Designing an antibody Fv against a T9SS sorting domain protein

An isoleucine in a surface loop offers the antibody a hydrophobic foothold that both of its chains use. It belongs to the target, a T9SS type A sorting domain-containing protein from the Bacteroidota/Chlorobiota group. The structures here are modeled, and every effect on binding is a prediction drawn from them rather than a measurement.

The target sequence, possibly a single domain: MHSPTSAKREAPWTAPEVAEVVVAPNPTNGKTIIRCTAVAVPEAVVDIVDLQGNIVATQRGVTTADKTLEVEFNASDVAAGTYHYRVSADRKQLATGSFTVIK

The starting Fv: VH: EVKLVESGGGLVQPGGSLTLSCATSGFTFKKYLIYWVRQTPEKRLEWVAYIDRNGNETYYSDAVKGRFTISRDNAKNTLFLQMSRLKSEDTAVYYCARYQSQALRYWGQGTSVTVSS VL: DVVMTQTPLSLPVSLGDQASISCRSSQSLVDFYGTNSLHWYLQKPGQSPKLLIYKVSNRASGVPDRFSGSGSGTDFTLKISRVEAEDLGVYFCSQIFMPPYVTFGGGTKLEIK

H: and L: mark heavy- and light-chain residues, numbered sequentially along each chain; unprefixed residues are the target's. At the start, H:Leu33, H:Tyr99 and L:Pro99 pack against that isoleucine, Ile55. CDR-H2 meets Val56, Thr58 and Arg60, CDR-L1 reaches Val49, His84, Arg86 and Thr96, and CDR-L3 also touches Arg91. Each design is built on, and compared with, the best so far, called the incumbent.

Design 1. With methionine in place of H:Leu33 and histidine in place of L:Tyr33, computed binding goes down sharply. The leucine, in CDR-H1, rests on Ile55, while the tyrosine, in CDR-L1, lies against Val49 and Gly53 and hydrogen-bonds to the Asp50 backbone. The variant has no reliable modeled arrangement, so neither new side chain can be placed or blamed.

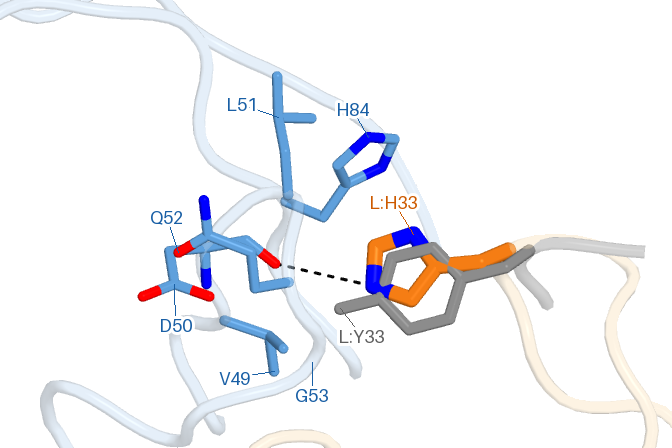
Histidine in place of L:Tyr33 near Val49, Asp50 and Gly53, with the old side chain gray, the new one orange and target residues blue. Throughout, dashed lines are the polar contacts of just the one model drawn; the text follows the consensus of the predictions, so the two can differ.

Design 2. Leucine in place of L:Phe32 and glycine in place of L:Pro99 give a design predicted to bind worse. The phenylalanine spans His84, Arg86 and Thr96; leucine misses Arg86. In CDR-L3, glycine trades proline's packing on Ile55 for a backbone hydrogen bond to Asp47. CDR-H2 gains hydrogen bonds to Arg60 but loses the H:Glu57 salt bridge to it. The new bonds apparently do not repay the losses.

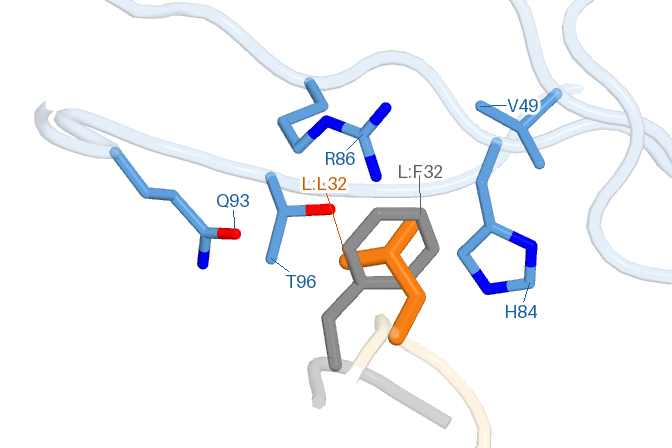
Leucine in place of L:Phe32, with His84, Arg86 and Thr96.

Design 3. Aspartate in place of H:Tyr50, together with leucine in place of L:Phe32, reduces predicted binding. The CDR-H2 tyrosine only grazes Ile55, and aspartate makes no lasting contact. Leucine now touches Gln93 and Thr96 but neither His84 nor Arg86. A flat ring may cover these strand residues better than a branched chain, though the new charge could also cost something.

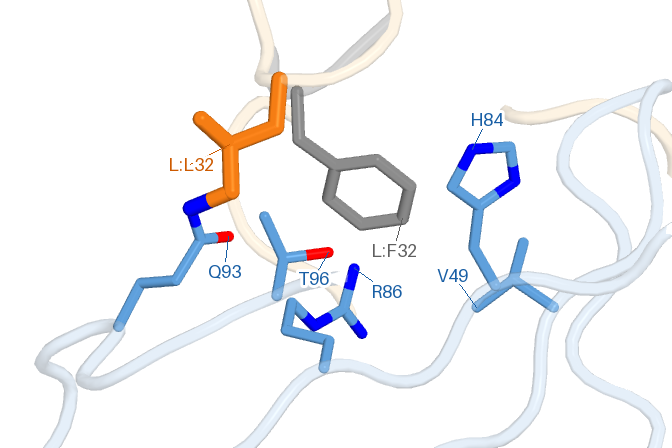
Leucine in place of L:Phe32, with His84, Arg86, Gln93 and Thr96.

Design 4. Glycine in place of H:Tyr99 and valine in place of L:Phe32 are predicted to destabilize the complex greatly. No dependable structure emerges. The pair removes the CDR-H3 ring from Ile55 and the CDR-L1 ring from His84, Arg86 and Thr96, plausibly stripping too much packing surface at once.

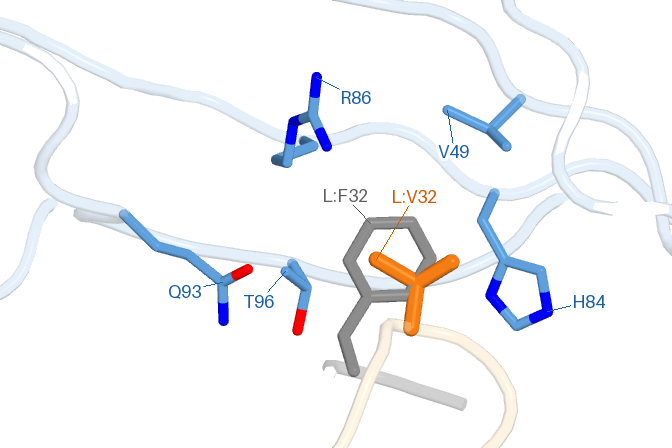
Valine in place of L:Phe32, beside His84, Arg86 and Thr96.

Design 5. Tyrosine in place of H:Arg53 and serine in place of H:Glu57 leave predicted binding much reduced. In the incumbent, the arginine lies along Val56 and hydrogen-bonds to its backbone, while the glutamate touches Thr58 and pairs with Arg60. Serine cannot form that salt bridge, but the variant's position is too uncertain to show what happens.

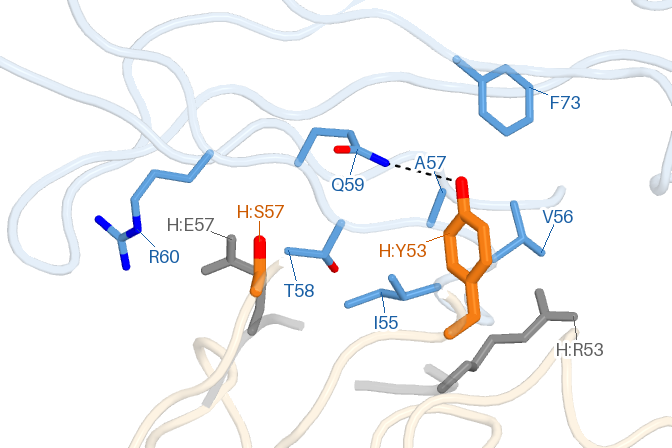
Tyrosine in place of H:Arg53 and serine in place of H:Glu57, near Val56, Thr58 and Arg60.

Design 6. With leucine in place of both H:Ser101 and H:Gln102, the Fv is predicted to bind far worse. The serine's backbone hydrogen-bonds to Asn54, and the glutamine brushes Gly53. The variant cannot be placed with confidence. Adjacent hydrophobic side chains in CDR-H3 may be a poor match for this polar loop.

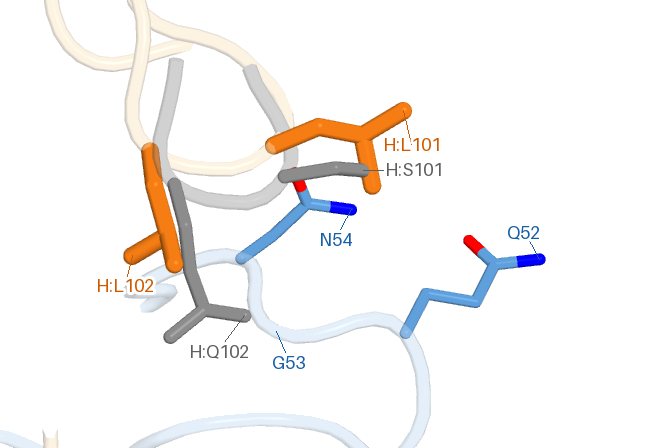
Leucine in place of H:Ser101 and H:Gln102, facing Gln52, Gly53 and Asn54.

Design 7. Given lysine in place of H:Arg53 and isoleucine in place of H:Ser101, computed binding goes down. Lysine keeps the charge and the packing on Val56, while its hydrogen bond goes to the backbone of Ile55 instead. Isoleucine preserves the main-chain bond to Asn54. So little changes that the contacts do not explain the drop.

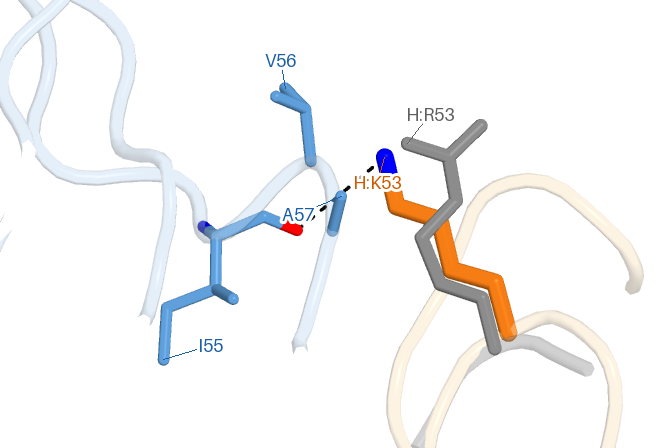
Lysine in place of H:Arg53, with Ile55, Val56 and Ala57.

Design 8. Leucine in place of H:Ser101 and tryptophan in place of L:Tyr101 are predicted to destabilize the complex. Leucine keeps the backbone bond to Asn54 and adds packing on Gln52, and tryptophan rests against Arg91 as the CDR-L3 tyrosine does. The contacts reveal no cause, and extra bulk is evidently no guarantee of a gain.

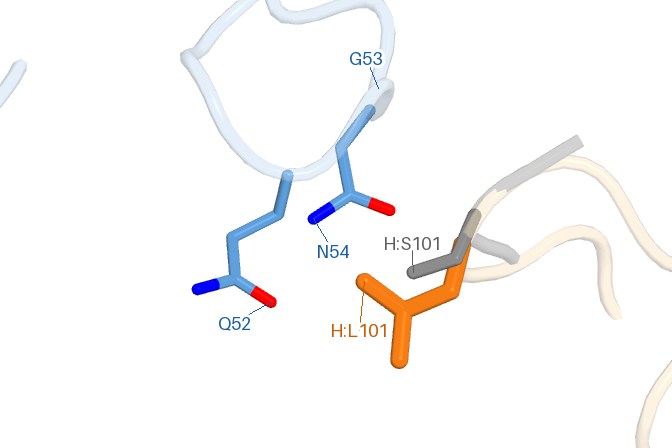
Leucine in place of H:Ser101, next to Gln52 and Asn54.

Design 9. With threonine in place of H:Asp52 and alanine in place of L:Val102, predicted binding is improved. The CDR-H2 aspartate hardly reaches Thr58, whereas threonine packs against it, and H:Asn56 gains a hydrogen bond to the Thr58 backbone. A neutral side chain with a methyl group probably sits more comfortably there than a carboxylate. Neither valine nor alanine holds a target contact, though an indirect effect is possible. Both substitutions enter the incumbent.

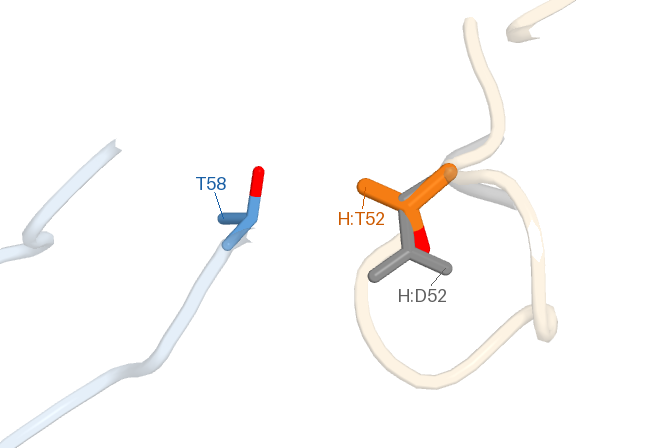
Threonine in place of H:Asp52, beside Thr58.

Design 10. Glutamine in place of H:Glu57 and tryptophan in place of L:Tyr101 yield a design predicted to bind worse. Glutamine has glutamate's shape without its charge: it stays on Thr58 but loses both the packing and the salt bridge with Arg60. Tryptophan again keeps the Arg91 contact. The lost charge pair is the visible suspect, although tryptophan also appears in design 8.

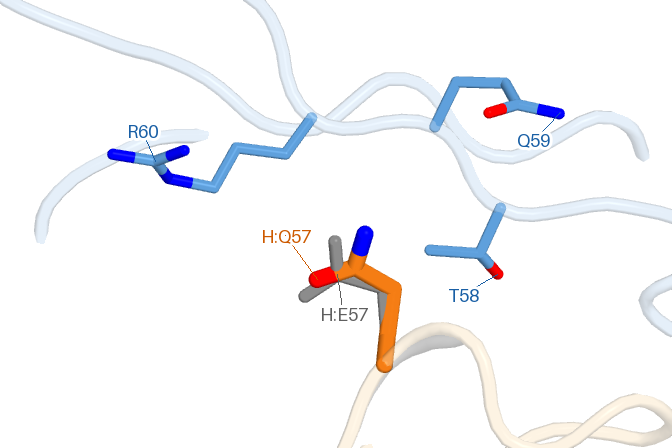
Glutamine in place of H:Glu57, with Thr58 and Arg60.

Design 11. When glutamine in place of H:Glu57 comes with asparagine in place of L:Ser37, computed binding goes down steeply. Arg60 is released again, and a new hydrogen bond from H:Ser101 to Asn54 does not compensate. Neither serine nor asparagine at this CDR-L1 position has a steady hold on the target, so the contacts leave the larger fall unexplained.

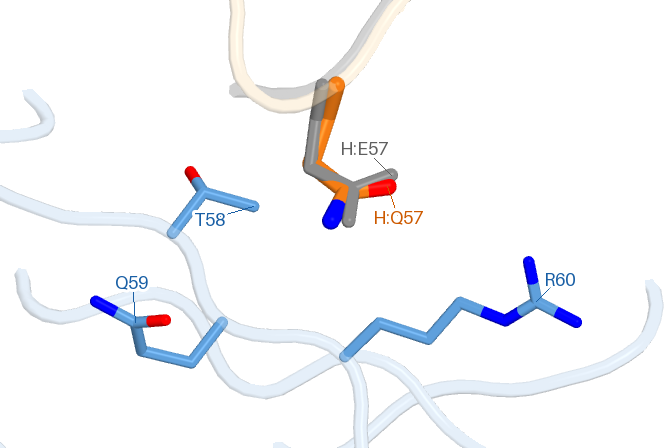
Glutamine in place of H:Glu57, alongside Thr58, Gln59 and Arg60.

Design 12. Tryptophan in place of H:Arg53 and tyrosine in place of H:Glu57 are predicted to destabilize the complex severely. In this incumbent the arginine packs on Val56 and bonds to the Ile55 backbone, and the glutamate still pairs with Arg60. As in design 5, no trustworthy arrangement results. Rigid rings may be poor stand-ins for these flexible, charged side chains.

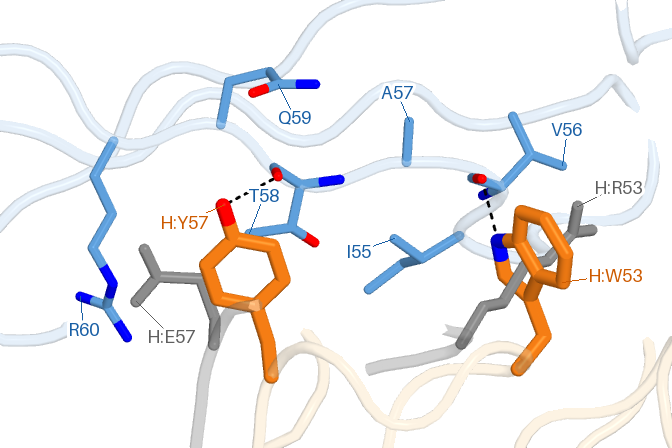
Tryptophan in place of H:Arg53 and tyrosine in place of H:Glu57, near Ile55, Val56, Thr58 and Arg60.

Design 13. With tyrosine in place of L:Phe32 and valine in place of L:Lys55, predicted binding is essentially unchanged. The phenylalanine by now touches Val49 as well as His84, Arg86 and Thr96; tyrosine keeps only His84 and Thr96. Valine gives up the CDR-L2 lysine's hydrogen bond to the Gln52 backbone, and L:Tyr33 leaves Leu51. These contacts seem dispensable, at least while a ring remains at L:32. The incumbent stays.

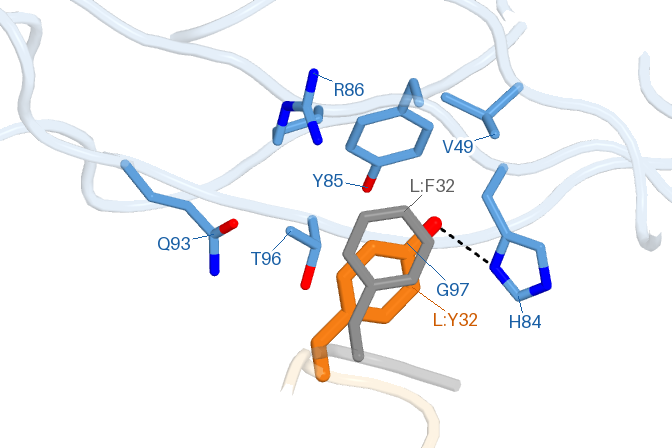
Tyrosine in place of L:Phe32, with Val49, His84, Arg86 and Thr96.

Design 14. Tyrosine in place of H:Glu57 and glycine in place of L:Phe32 make a design predicted to bind much worse. Tyrosine lies along Thr58, Gln59 and Arg60 and bonds to the Arg60 backbone, but forms no salt bridge. Glycine merely skims Gln93 and Thr96. The Fv shifts, H:Asn56 loses its bond to Thr58, and L:Tyr33 lets go of Asp50 and Leu51. Local gains apparently cannot offset disruption on both chains.

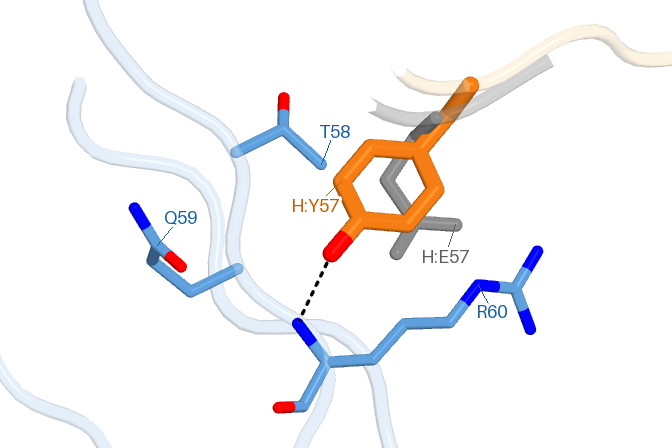
Tyrosine in place of H:Glu57, along Thr58, Gln59 and Arg60.

Design 15. With valine in place of H:Leu33 and leucine in place of L:Val30, computed binding goes up. The shorter valine touches Ile55 more lightly, the CDR-L1 position has no steady target contact before or after, and L:Tyr33 loses its packing on Leu51. The contacts do not account for the gain; better seating of the loops is one possibility. Both substitutions join the incumbent.

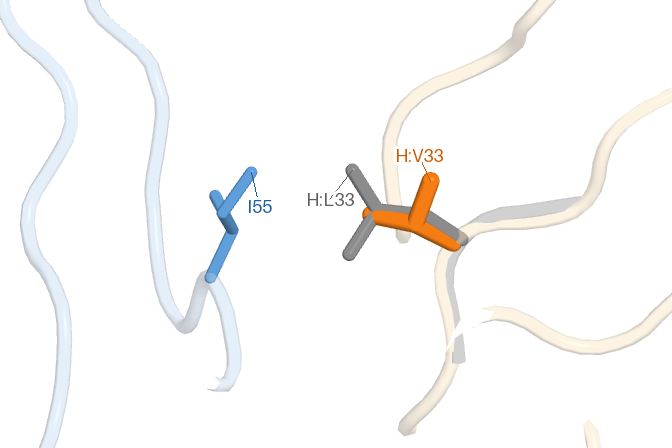
Valine in place of H:Leu33, beside Ile55.

Design 16. Alanine in place of H:Arg105 and leucine in place of L:Tyr33 are predicted to stabilize the complex. The tyrosine in this incumbent packs on Val49 and His84, and leucine keeps only His84. Neither arginine nor alanine engages the target, but nearby H:Gln102 now settles against Gly53. Trimming either side chain may let CDR-H3 approach the target loop. Both substitutions are carried forward.

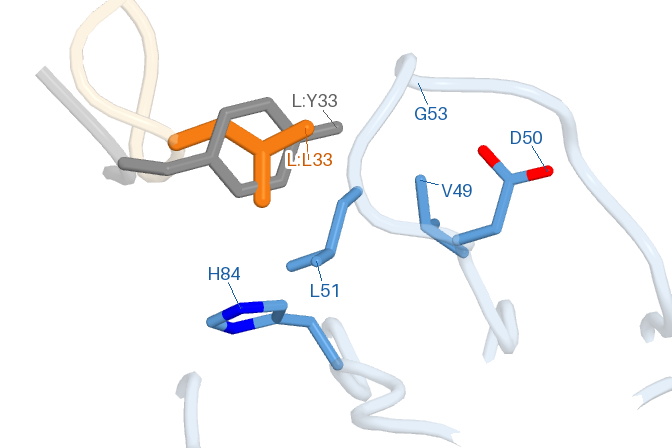
Leucine in place of L:Tyr33, with Val49, Gly53 and His84.

Design 17. Leucine in place of H:Tyr59 and serine in place of L:Phe32 reduce predicted binding. The CDR-H2 tyrosine lightly touches Val45, Thr58 and Arg60, and leucine makes no steady contact. Serine retains only Thr96 from the ring's patch, abandoning Val49, His84 and Arg86. That lost coverage is the likelier cause, though the pair is not separated.

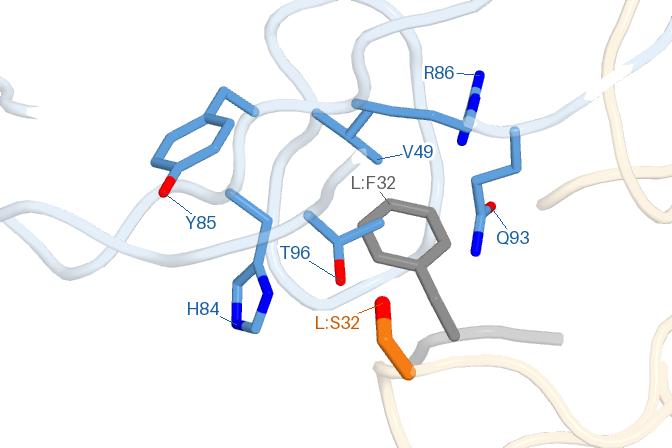
Serine in place of L:Phe32, with Val49, His84, Arg86 and Thr96.

Design 18. With methionine in place of H:Tyr99 and glutamate in place of L:Phe32, predicted binding is greatly reduced. The tyrosine packs on Ile55 and here also hydrogen-bonds to the Gly53 backbone; methionine loses that bond and scarcely meets Ile55. Glutamate forms a salt bridge with Arg86 and keeps Thr96, but leaves Val49 and His84. The new charge pair seems a poor exchange for the two rings.

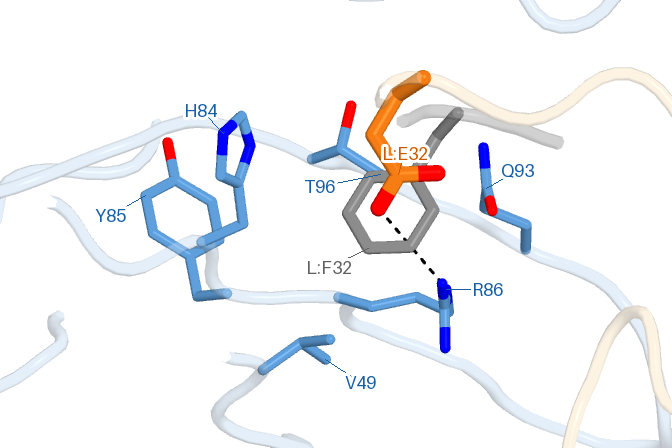
Glutamate in place of L:Phe32, with Val49, His84, Arg86 and Thr96.

The best overall is design 16, which has a confidently modeled interface and is predicted to bind far better than the start. It carries H:Val33, H:Thr52, H:Ala105, L:Leu30, L:Leu33 and L:Ala102.

Its sequence: VH: EVKLVESGGGLVQPGGSLTLSCATSGFTFKKYVIYWVRQTPEKRLEWVAYITRNGNETYYSDAVKGRFTISRDNAKNTLFLQMSRLKSEDTAVYYCARYQSQALAYWGQGTSVTVSS VL: DVVMTQTPLSLPVSLGDQASISCRSSQSLLDFLGTNSLHWYLQKPGQSPKLLIYKVSNRASGVPDRFSGSGSGTDFTLKISRVEAEDLGVYFCSQIFMPPYATFGGGTKLEIK

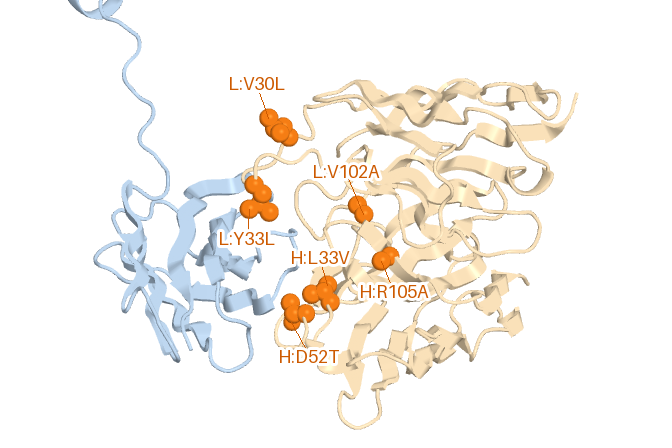
The final complex, with the target pale blue, the binder pale orange and side chains that differ from the start as orange spheres.

Because substitutions always come in pairs, what the predictions favor at any one position is an inference. Around Ile55, they favor nonpolar packing from H:Tyr99, L:Pro99 and a compact H:Val33, with the tyrosine also bonding to Gly53. Along the Val56 to Arg60 stretch, they favor arginine at H:53, neutral threonine at H:52, the backbone bond from H:Asn56, and a negative charge at H:57 facing Arg60. Over His84 and Thr96, they favor an aromatic ring at L:32, with leucine sufficient beside it at L:33. In the final model, Arg91 is held by packing from L:Met98 and L:Tyr101 and by salt bridges from the framework residues H:Asp62 and L:Asp1.

The predictions argue against removing the charge at H:57, giving up the ring at L:32 or H:99, replacing H:Arg53, putting a bulky hydrophobic residue at H:101, or enlarging L:Tyr101 to tryptophan. They favor keeping these anchors and making modest adjustments around them, often toward smaller side chains.